# Shaping a minibinder for a GDSL esterase/lipase

A tryptophan on a helix of the target sits among the hydrophobic side chains of a 94-residue minibinder. The target is a GDSL esterase/lipase from flowering plants (Mesangiospermae), possibly just one domain of it. All structures and binding changes here come from a computational model, and none has been observed experimentally.

Target sequence: MYHNKLLKEAVKQLRMDHPQVKFVYADWYDSSIRLYNSPRSFGFIDSLRACCGGGGPYNFNPSILCADPGFNLCNNPSEFIDWDGIHLTEAAYHQIANGVIYGPYSMPSIFSLIEV

Starting binder: MRFKSLEEAIEYLDEHGFPVVAVLEEDGNVIILVDKEKLRKLTEEKLFRYLEGLFAFLASGEDEEEYRKVFEKQKKLGMYSPETVEFIEALLDS

Co-folded model of the target and the binder:
Amino acid sequence: MYHNKLLKEAVKQLRMDHPQVKFVYADWYDSSIRLYNSPRSFGFIDSLRACCGGGGPYNFNPSILCADPGFNLCNNPSEFIDWDGIHLTEAAYHQIANGVIYGPYSMPSIFSLIEV
Amino acid sequence: MRFKSLEEAIEYLDEHGFPVVAVLEEDGNVIILVDKEKLRKLTEEKLFRYLEGLFAFLASGEDEEEYRKVFEKQKKLGMYSPETVEFIEALLDS
């Protein structure tokens, strides 16, 4: 209760002090999880396997990281969600951004801020 | 760059002329601070590049120095388009 109230008051003051700045609350987790739930709908062929890594079932080996001697790299990163076990691919970040720009994974959508 | 507060993030947005910056919340939500006037000047393609770069930067979880090392490896291996590289380099140089 008290923490939520103080945070709400702080954000309210920031909005009043900076009217040109808009606050977009993005559900990054939910936008990203849809890629894992339906990977082929977004052009991905693998939901778990890293494009760049050191082998194993998911191509993530903590002893042989991406770019370490002995690493391997997938042929087409745009077909993978996961880049190296830490970062996603640019294609995956693009799909996450789509859900934030156009919704529904943001409030307000960024697109709505462009319109009147 | 990691911000200690929303106030610091707003000051950064104003000082560096970026149209957007982002702050990662503990529950995996992101607060995106948007300068509406600068946003209106962006093409859709550039808006995607900014957000893609911001999400990549937030996902690192590393301090800035360690992220620079990771980013250089990612760039060398072709992880990002040139436009995204440019944006991330601008963030790191601030």

That tryptophan is the target's W28, and the binder surrounds it with L24, V30, F55, L58 and A59. The binder's second strand pairs with the target strand that runs through K22, V24 and A26. Its third helix lies along the target helix bearing Y93, H94, A97 and I101, while its first helix faces the target's L14, H18 and V21.

Each variant makes one change to the parent sequence, meaning the best design so far, and is compared with it.

## 1. K36N

Does K36N make the binder–target association less stable? No, predicted stability is about the same. In the binder's second helix, K36 rests against the target's K22 and makes a backbone hydrogen bond with Q20. Asparagine keeps the K22 contact but loses that bond, while binder R40 gains one to the backbone of target L113. Lysine's length and charge appear dispensable, and the parent stays.

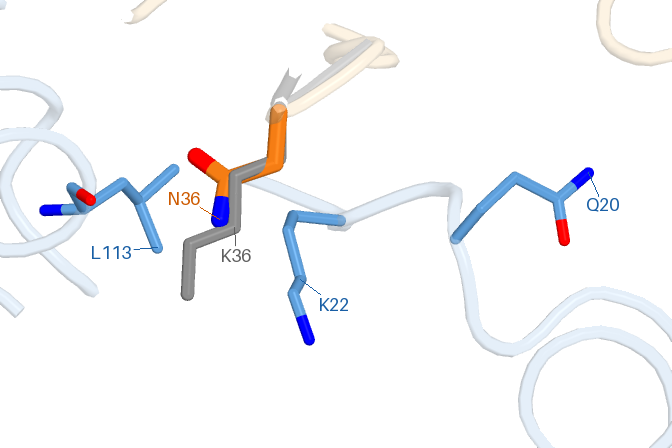
K36N is shown with target Q20, K22 and L113, with the old side chain gray, the new one orange and target residues blue. Here and below, any dashes link polar atoms that lie close in one sampled model; the text goes by what most predictions agree on, which may be fewer bonds.

## 2. E44F

How would E44F change the interaction with the target? In the model, it likely wouldn't. E44, in the binder's third helix, hydrogen-bonds to the target's Y102. Phenylalanine gives up that bond and lies against Y102, F111 and I114. The added nonpolar contact may simply offset the lost polar one. The change is not kept.

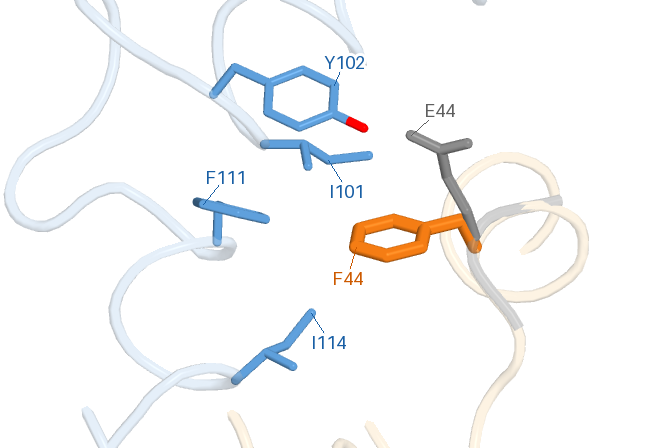
E44F is shown with target I101, Y102, F111 and I114.

## 3. D14E

True or false: the D14E variant binds the target less tightly than the parent sequence. False; it is predicted to bind more tightly. D14, in the binder's first helix, only grazes the target's Q20 and V21. Glutamate hydrogen-bonds to H18 and settles against both H18 and V21. Its extra methylene probably brings the same charge within reach of the histidine. Nearby, binder I10 gains contact with target F23, and binder L33 with V21. D14E joins the parent sequence.

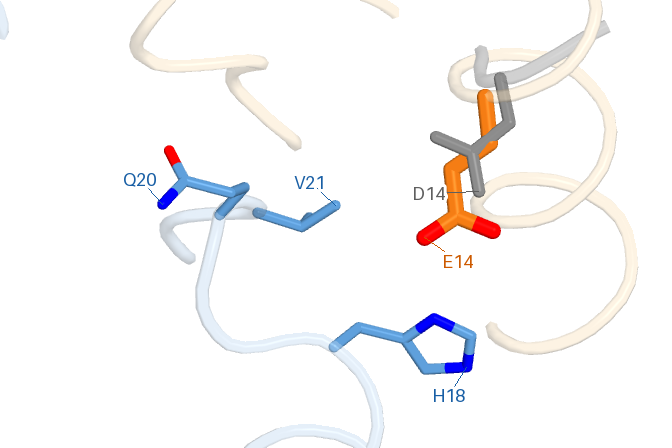
D14E is shown with target H18, Q20 and V21.

## 4. I10F

How does I10F change affinity for the target? It lowers the predicted affinity. I10, in the binder's first helix, nestles among the target's L14, H18, V21 and F23. Phenylalanine touches the same residues, so its own contacts do not explain the drop. Elsewhere, some contacts form and others vanish, including binder L33 with V21 and binder A59 with W28. The larger ring may disturb how the binder sits. Isoleucine stays.

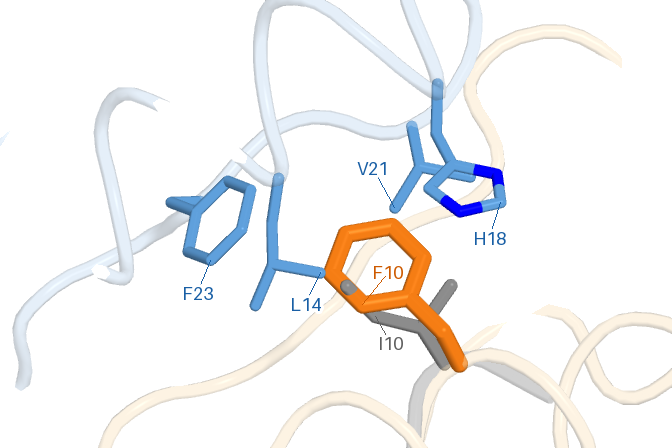
I10F is shown with target L14, H18, V21 and F23.

## 5. L33F

Would you expect L33F to help this binder engage the target? No, modelled engagement seems unaffected. On the binder's second strand, leucine and phenylalanine both cover the target's V21 and F23. Binder E14 gains a hydrogen bond to target Q20, while binder K36 loses its backbone bond to that residue. There seems to be room for a ring but no reward for it, so L33 remains.

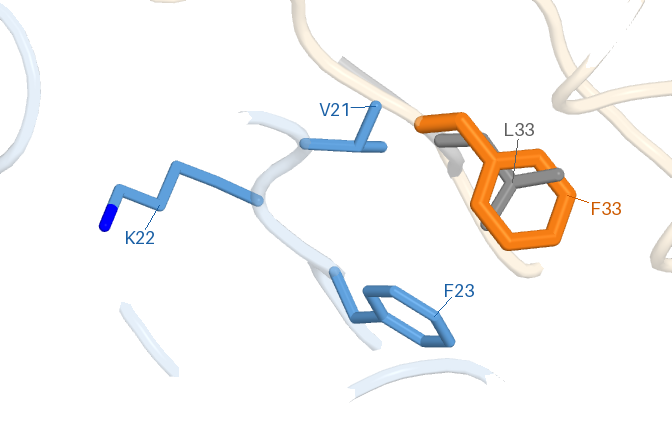
L33F is shown with target V21, K22 and F23.

## 6. E37N

Does E37N make the association less stable? No, computed stability is roughly unchanged. E37, in the binder's second helix, leans on the target's Q20, which the shorter, neutral asparagine hardly reaches. Neither that contact nor the negative charge appears to contribute much. The parent keeps E37.

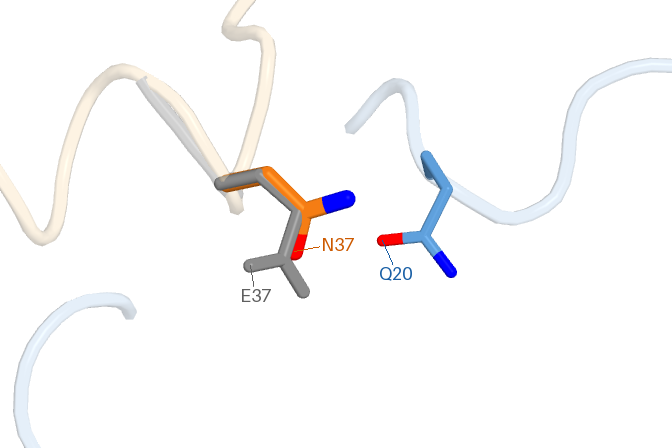
E37N is shown with target Q20.

## 7. L6V

How would L6V change the interaction with the target? The prediction is that it would make little difference. In the parent, L6 of the binder's first helix only brushes the target's V11, L14 and F23. Valine makes firmer contact with L14 and F23, but this modest adjustment at the rim of the patch apparently counts for little. The change is set aside.

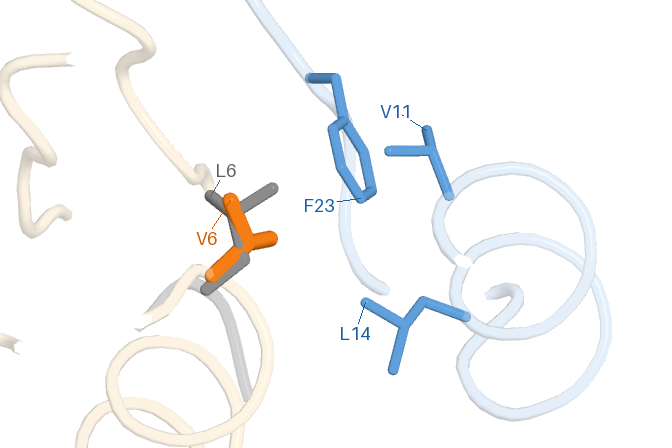
L6V is shown with target V11, L14 and F23.

## 8. Y80V

True or false: the Y80V variant binds less tightly than the parent sequence. True, according to the model. Y80, in a binder loop, lightly touches the target's H87 and E90, and valine keeps just a faint contact with E90. The salt bridge from binder R49 to E90 also disappears, as does the hydrogen bond from binder Q74 to H87. The ring may therefore support neighboring interactions in a way that a small branched side chain cannot. Y80V is dropped.

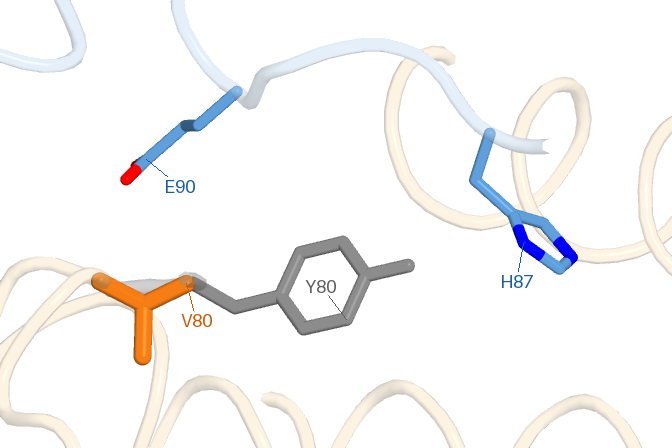
Y80V is shown with target H87 and E90.

## 9. I32V

How does I32V change affinity for the target? It probably leaves the computed affinity unchanged. I32, on the binder's second strand, makes a backbone hydrogen bond with the target's V24 and touches A26. Valine preserves the bond and rests on V24 instead. Both side chains are hydrophobic and β-branched, which suits a strand and may explain the tolerance. I32 is retained.

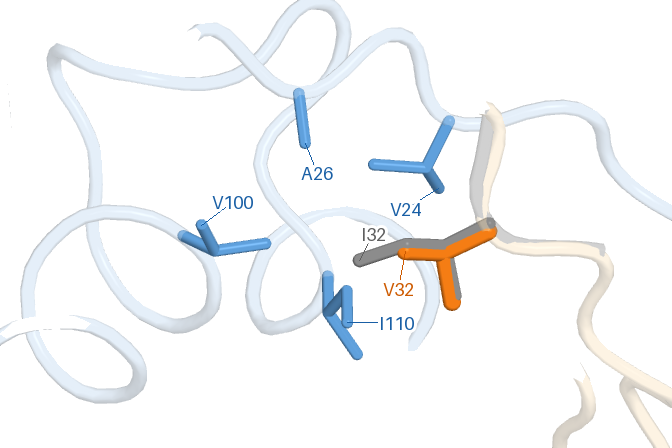
I32V is shown with target V24, A26, V100 and I110.

## 10. E7H

Would you expect E7H to help the binder engage the target? No, predicted engagement is much as before. At this position in the binder's first helix, glutamate and histidine both lie against the target's L14. A leucine side chain offers no polar partner to either, which plausibly makes the choice unimportant. The parent is unchanged.

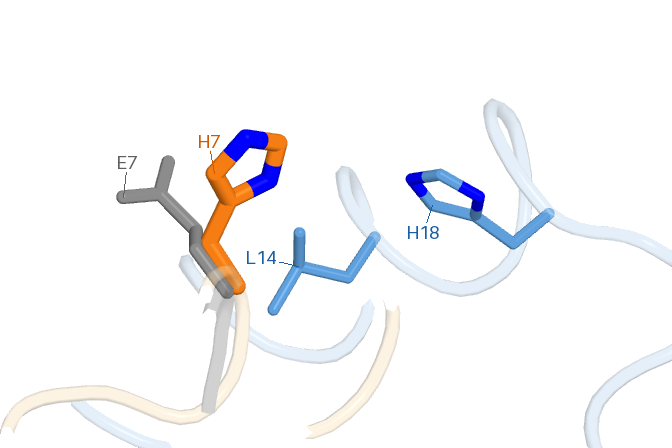
E7H is shown with target L14 and H18.

## 11. I32G

Does I32G make the association less stable? Yes, it is predicted to be far less stable. Glycine holds no lasting contact with the target, losing both the backbone bond to V24 and the contact with A26. The binder shifts position, and its first helix gives up contacts with the target's L14 and V21. Since valine is tolerated here, the likely cause is that glycine, flexible and without a side chain, cannot keep the strand paired. The variant is discarded.

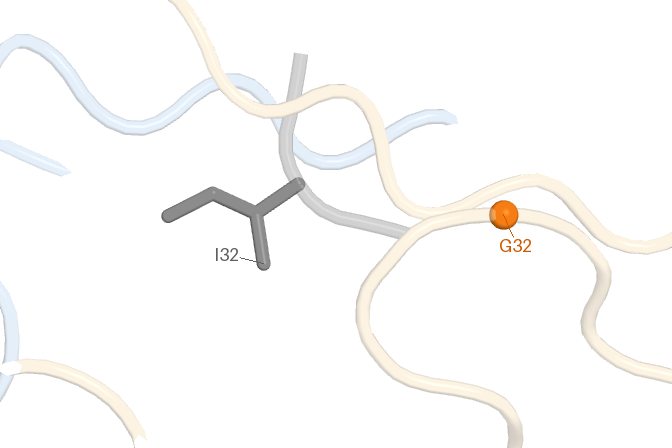
I32G is shown with the old binder laid onto the new pose, and no target residue is near enough to draw.

## 12. L47P

How would L47P change the interaction with the target? It would greatly weaken the modelled interaction. L47, in the binder's third helix, fits against the target's I101 and I110, whereas proline makes no consistent contact. Binder L39 also loses I110, and binder E14 no longer rests against H18. Proline lacks the amide hydrogen needed for helical hydrogen bonding, so it may distort the helix as well as remove a hydrophobic anchor. L47 stays.

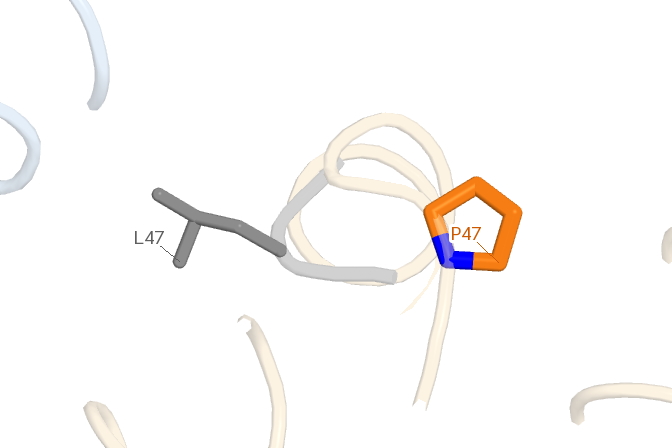
L47P is shown with the old binder overlaid on the new pose, with no target residue in drawing range.

## 13. Y80F

True or false: the Y80F variant binds less tightly than the parent sequence. False; the model has it binding more tightly. Tyrosine in this binder loop only skims the target's H87 and E90, while phenylalanine sits properly against E90. Taken with Y80V, this suggests that the ring is the useful part, and that it fits more closely without the hydroxyl. Y80F joins D14E in the parent sequence.

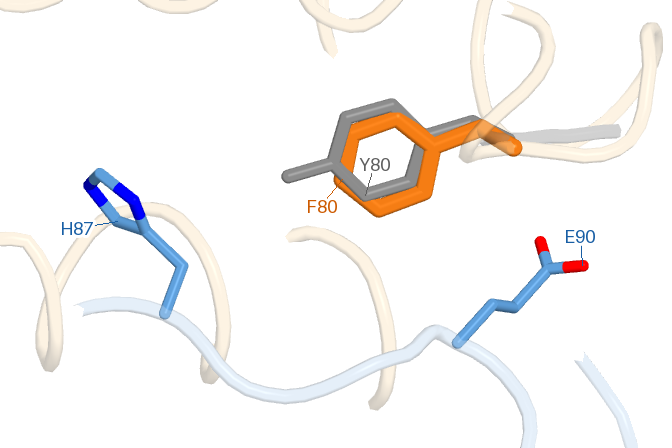
Y80F is shown with target H87 and E90.

## 14. F48V

How does F48V change affinity for the target? It sharply lowers the predicted affinity. From the binder's third helix, F48 spans the target's H94, A97, N98, I101 and Y102. Valine reaches only H94 and I101, and binder L51 loses contact with target A97 and I110. The small side chain probably leaves a gap at the heart of the interface, and valine is also less at home in a helix. F48 is kept.

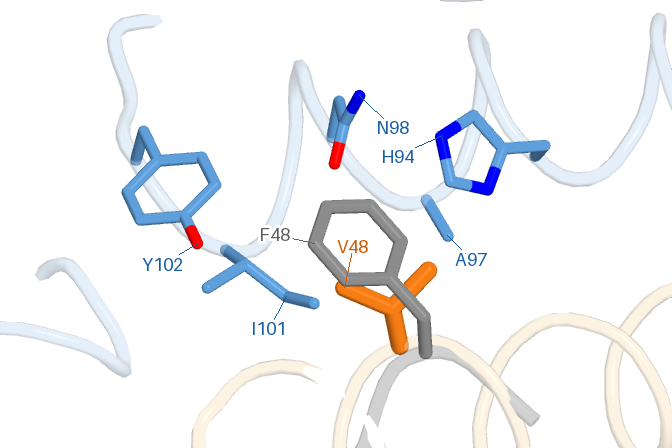
F48V is shown with target H94, A97, N98, I101 and Y102.

## 15. L47Y

Would you expect L47Y to help the binder engage the target? No, it is predicted to hinder engagement severely. Tyrosine keeps leucine's contact with the target's I101 but trades I110 for I114, and binder L39 loses I110 too. A bulky ring with a polar tip seems a poor match for this cluster of isoleucines. Both proline and tyrosine give up I110, which suggests that leucine's particular fit matters. The change is rejected.

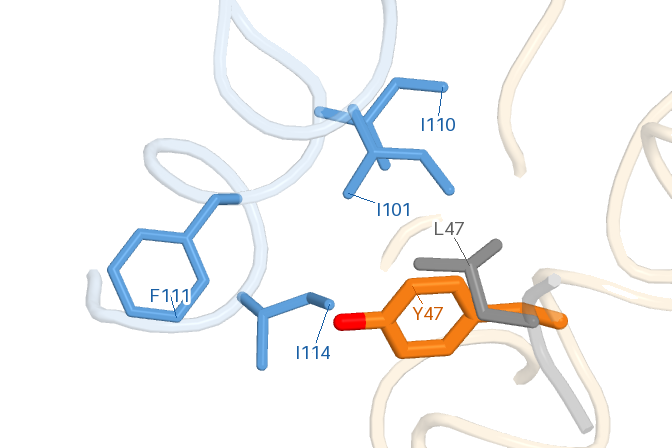
L47Y is shown with target I101, I110, F111 and I114.

## 16. L33F

Does L33F make the association less stable now that the parent carries F80? No, predicted stability is again about the same. The ring covers the target's V21 and F23 just as leucine does, and binder L6 picks up a contact with target L14. This strand position seems to accept either hydrophobic side chain in both backgrounds. L33 stays.

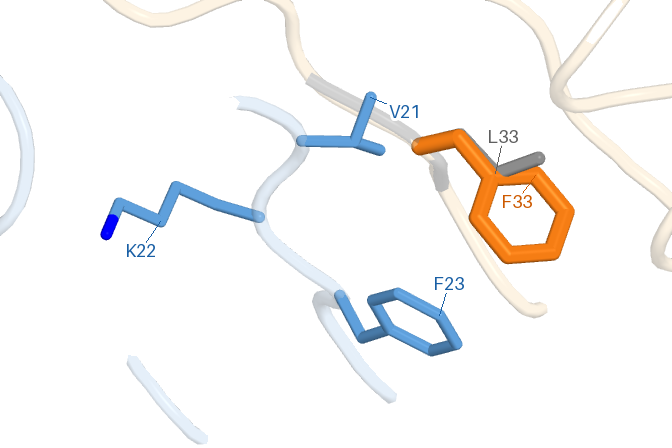
L33F is shown in the newer parent with target V21, K22 and F23.

## 17. E37D

How would E37D change the interaction with the target? It is not expected to change it appreciably. In the current parent, E37 of the binder's second helix has only a glancing contact with the target's Q20, and so does aspartate. Together with E37N, this points to a peripheral position with little preference among these polar residues. E37 remains.

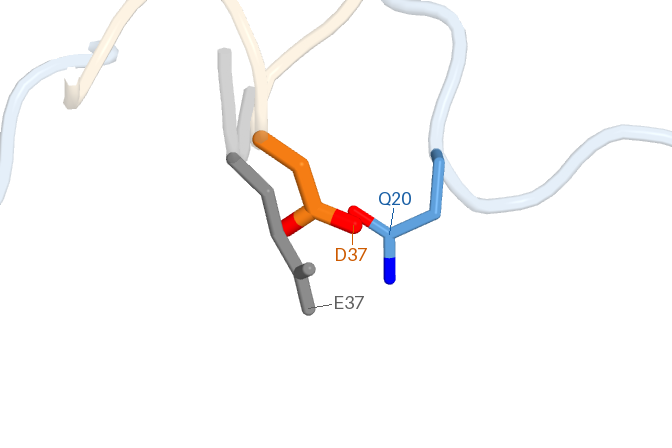
E37D is shown with target Q20.

## What this target wants from a binder

The best design carries D14E+Y80F and is predicted to bind better than the starting binder, with an interface the model is confident about.

Final binder: MRFKSLEEAIEYLEEHGFPVVAVLEEDGNVIILVDKEKLRKLTEEKLFRYLEGLFAFLASGEDEEEYRKVFEKQKKLGMFSPETVEFIEALLDS

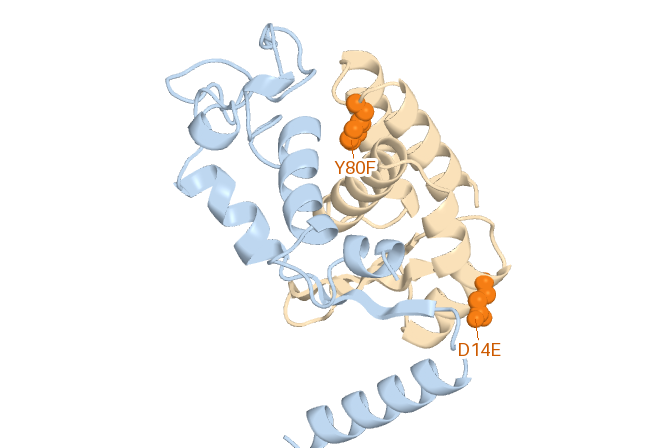
The whole final complex is shown with the target pale blue, the binder pale orange and the changed side chains as orange spheres.

The predictions favor a closely fitted hydrophobic core on the binder's third helix, with a broad aromatic ring at 48 across the target surface from H94 to Y102, and leucine at 47 against I101 and I110. They also favor a β-branched hydrophobic residue at 32, isoleucine or valine, where the binder's strand pairs with the target's V24. The binder residues around target W28 stay in contact in the final model, but no variant tests them.

Toward the edges, the model prefers glutamate at binder position 14, long enough to reach target H18, and phenylalanine at 80 beside target E90. Isoleucine suits position 10 better than phenylalanine does. Binder positions 6, 7, 33, 36, 37 and 44 tolerate the changes tried without a clear gain.

The predictions weigh most heavily against glycine at 32, proline or tyrosine at 47, and valine at 48. They also disfavor valine at 80 and phenylalanine at 10.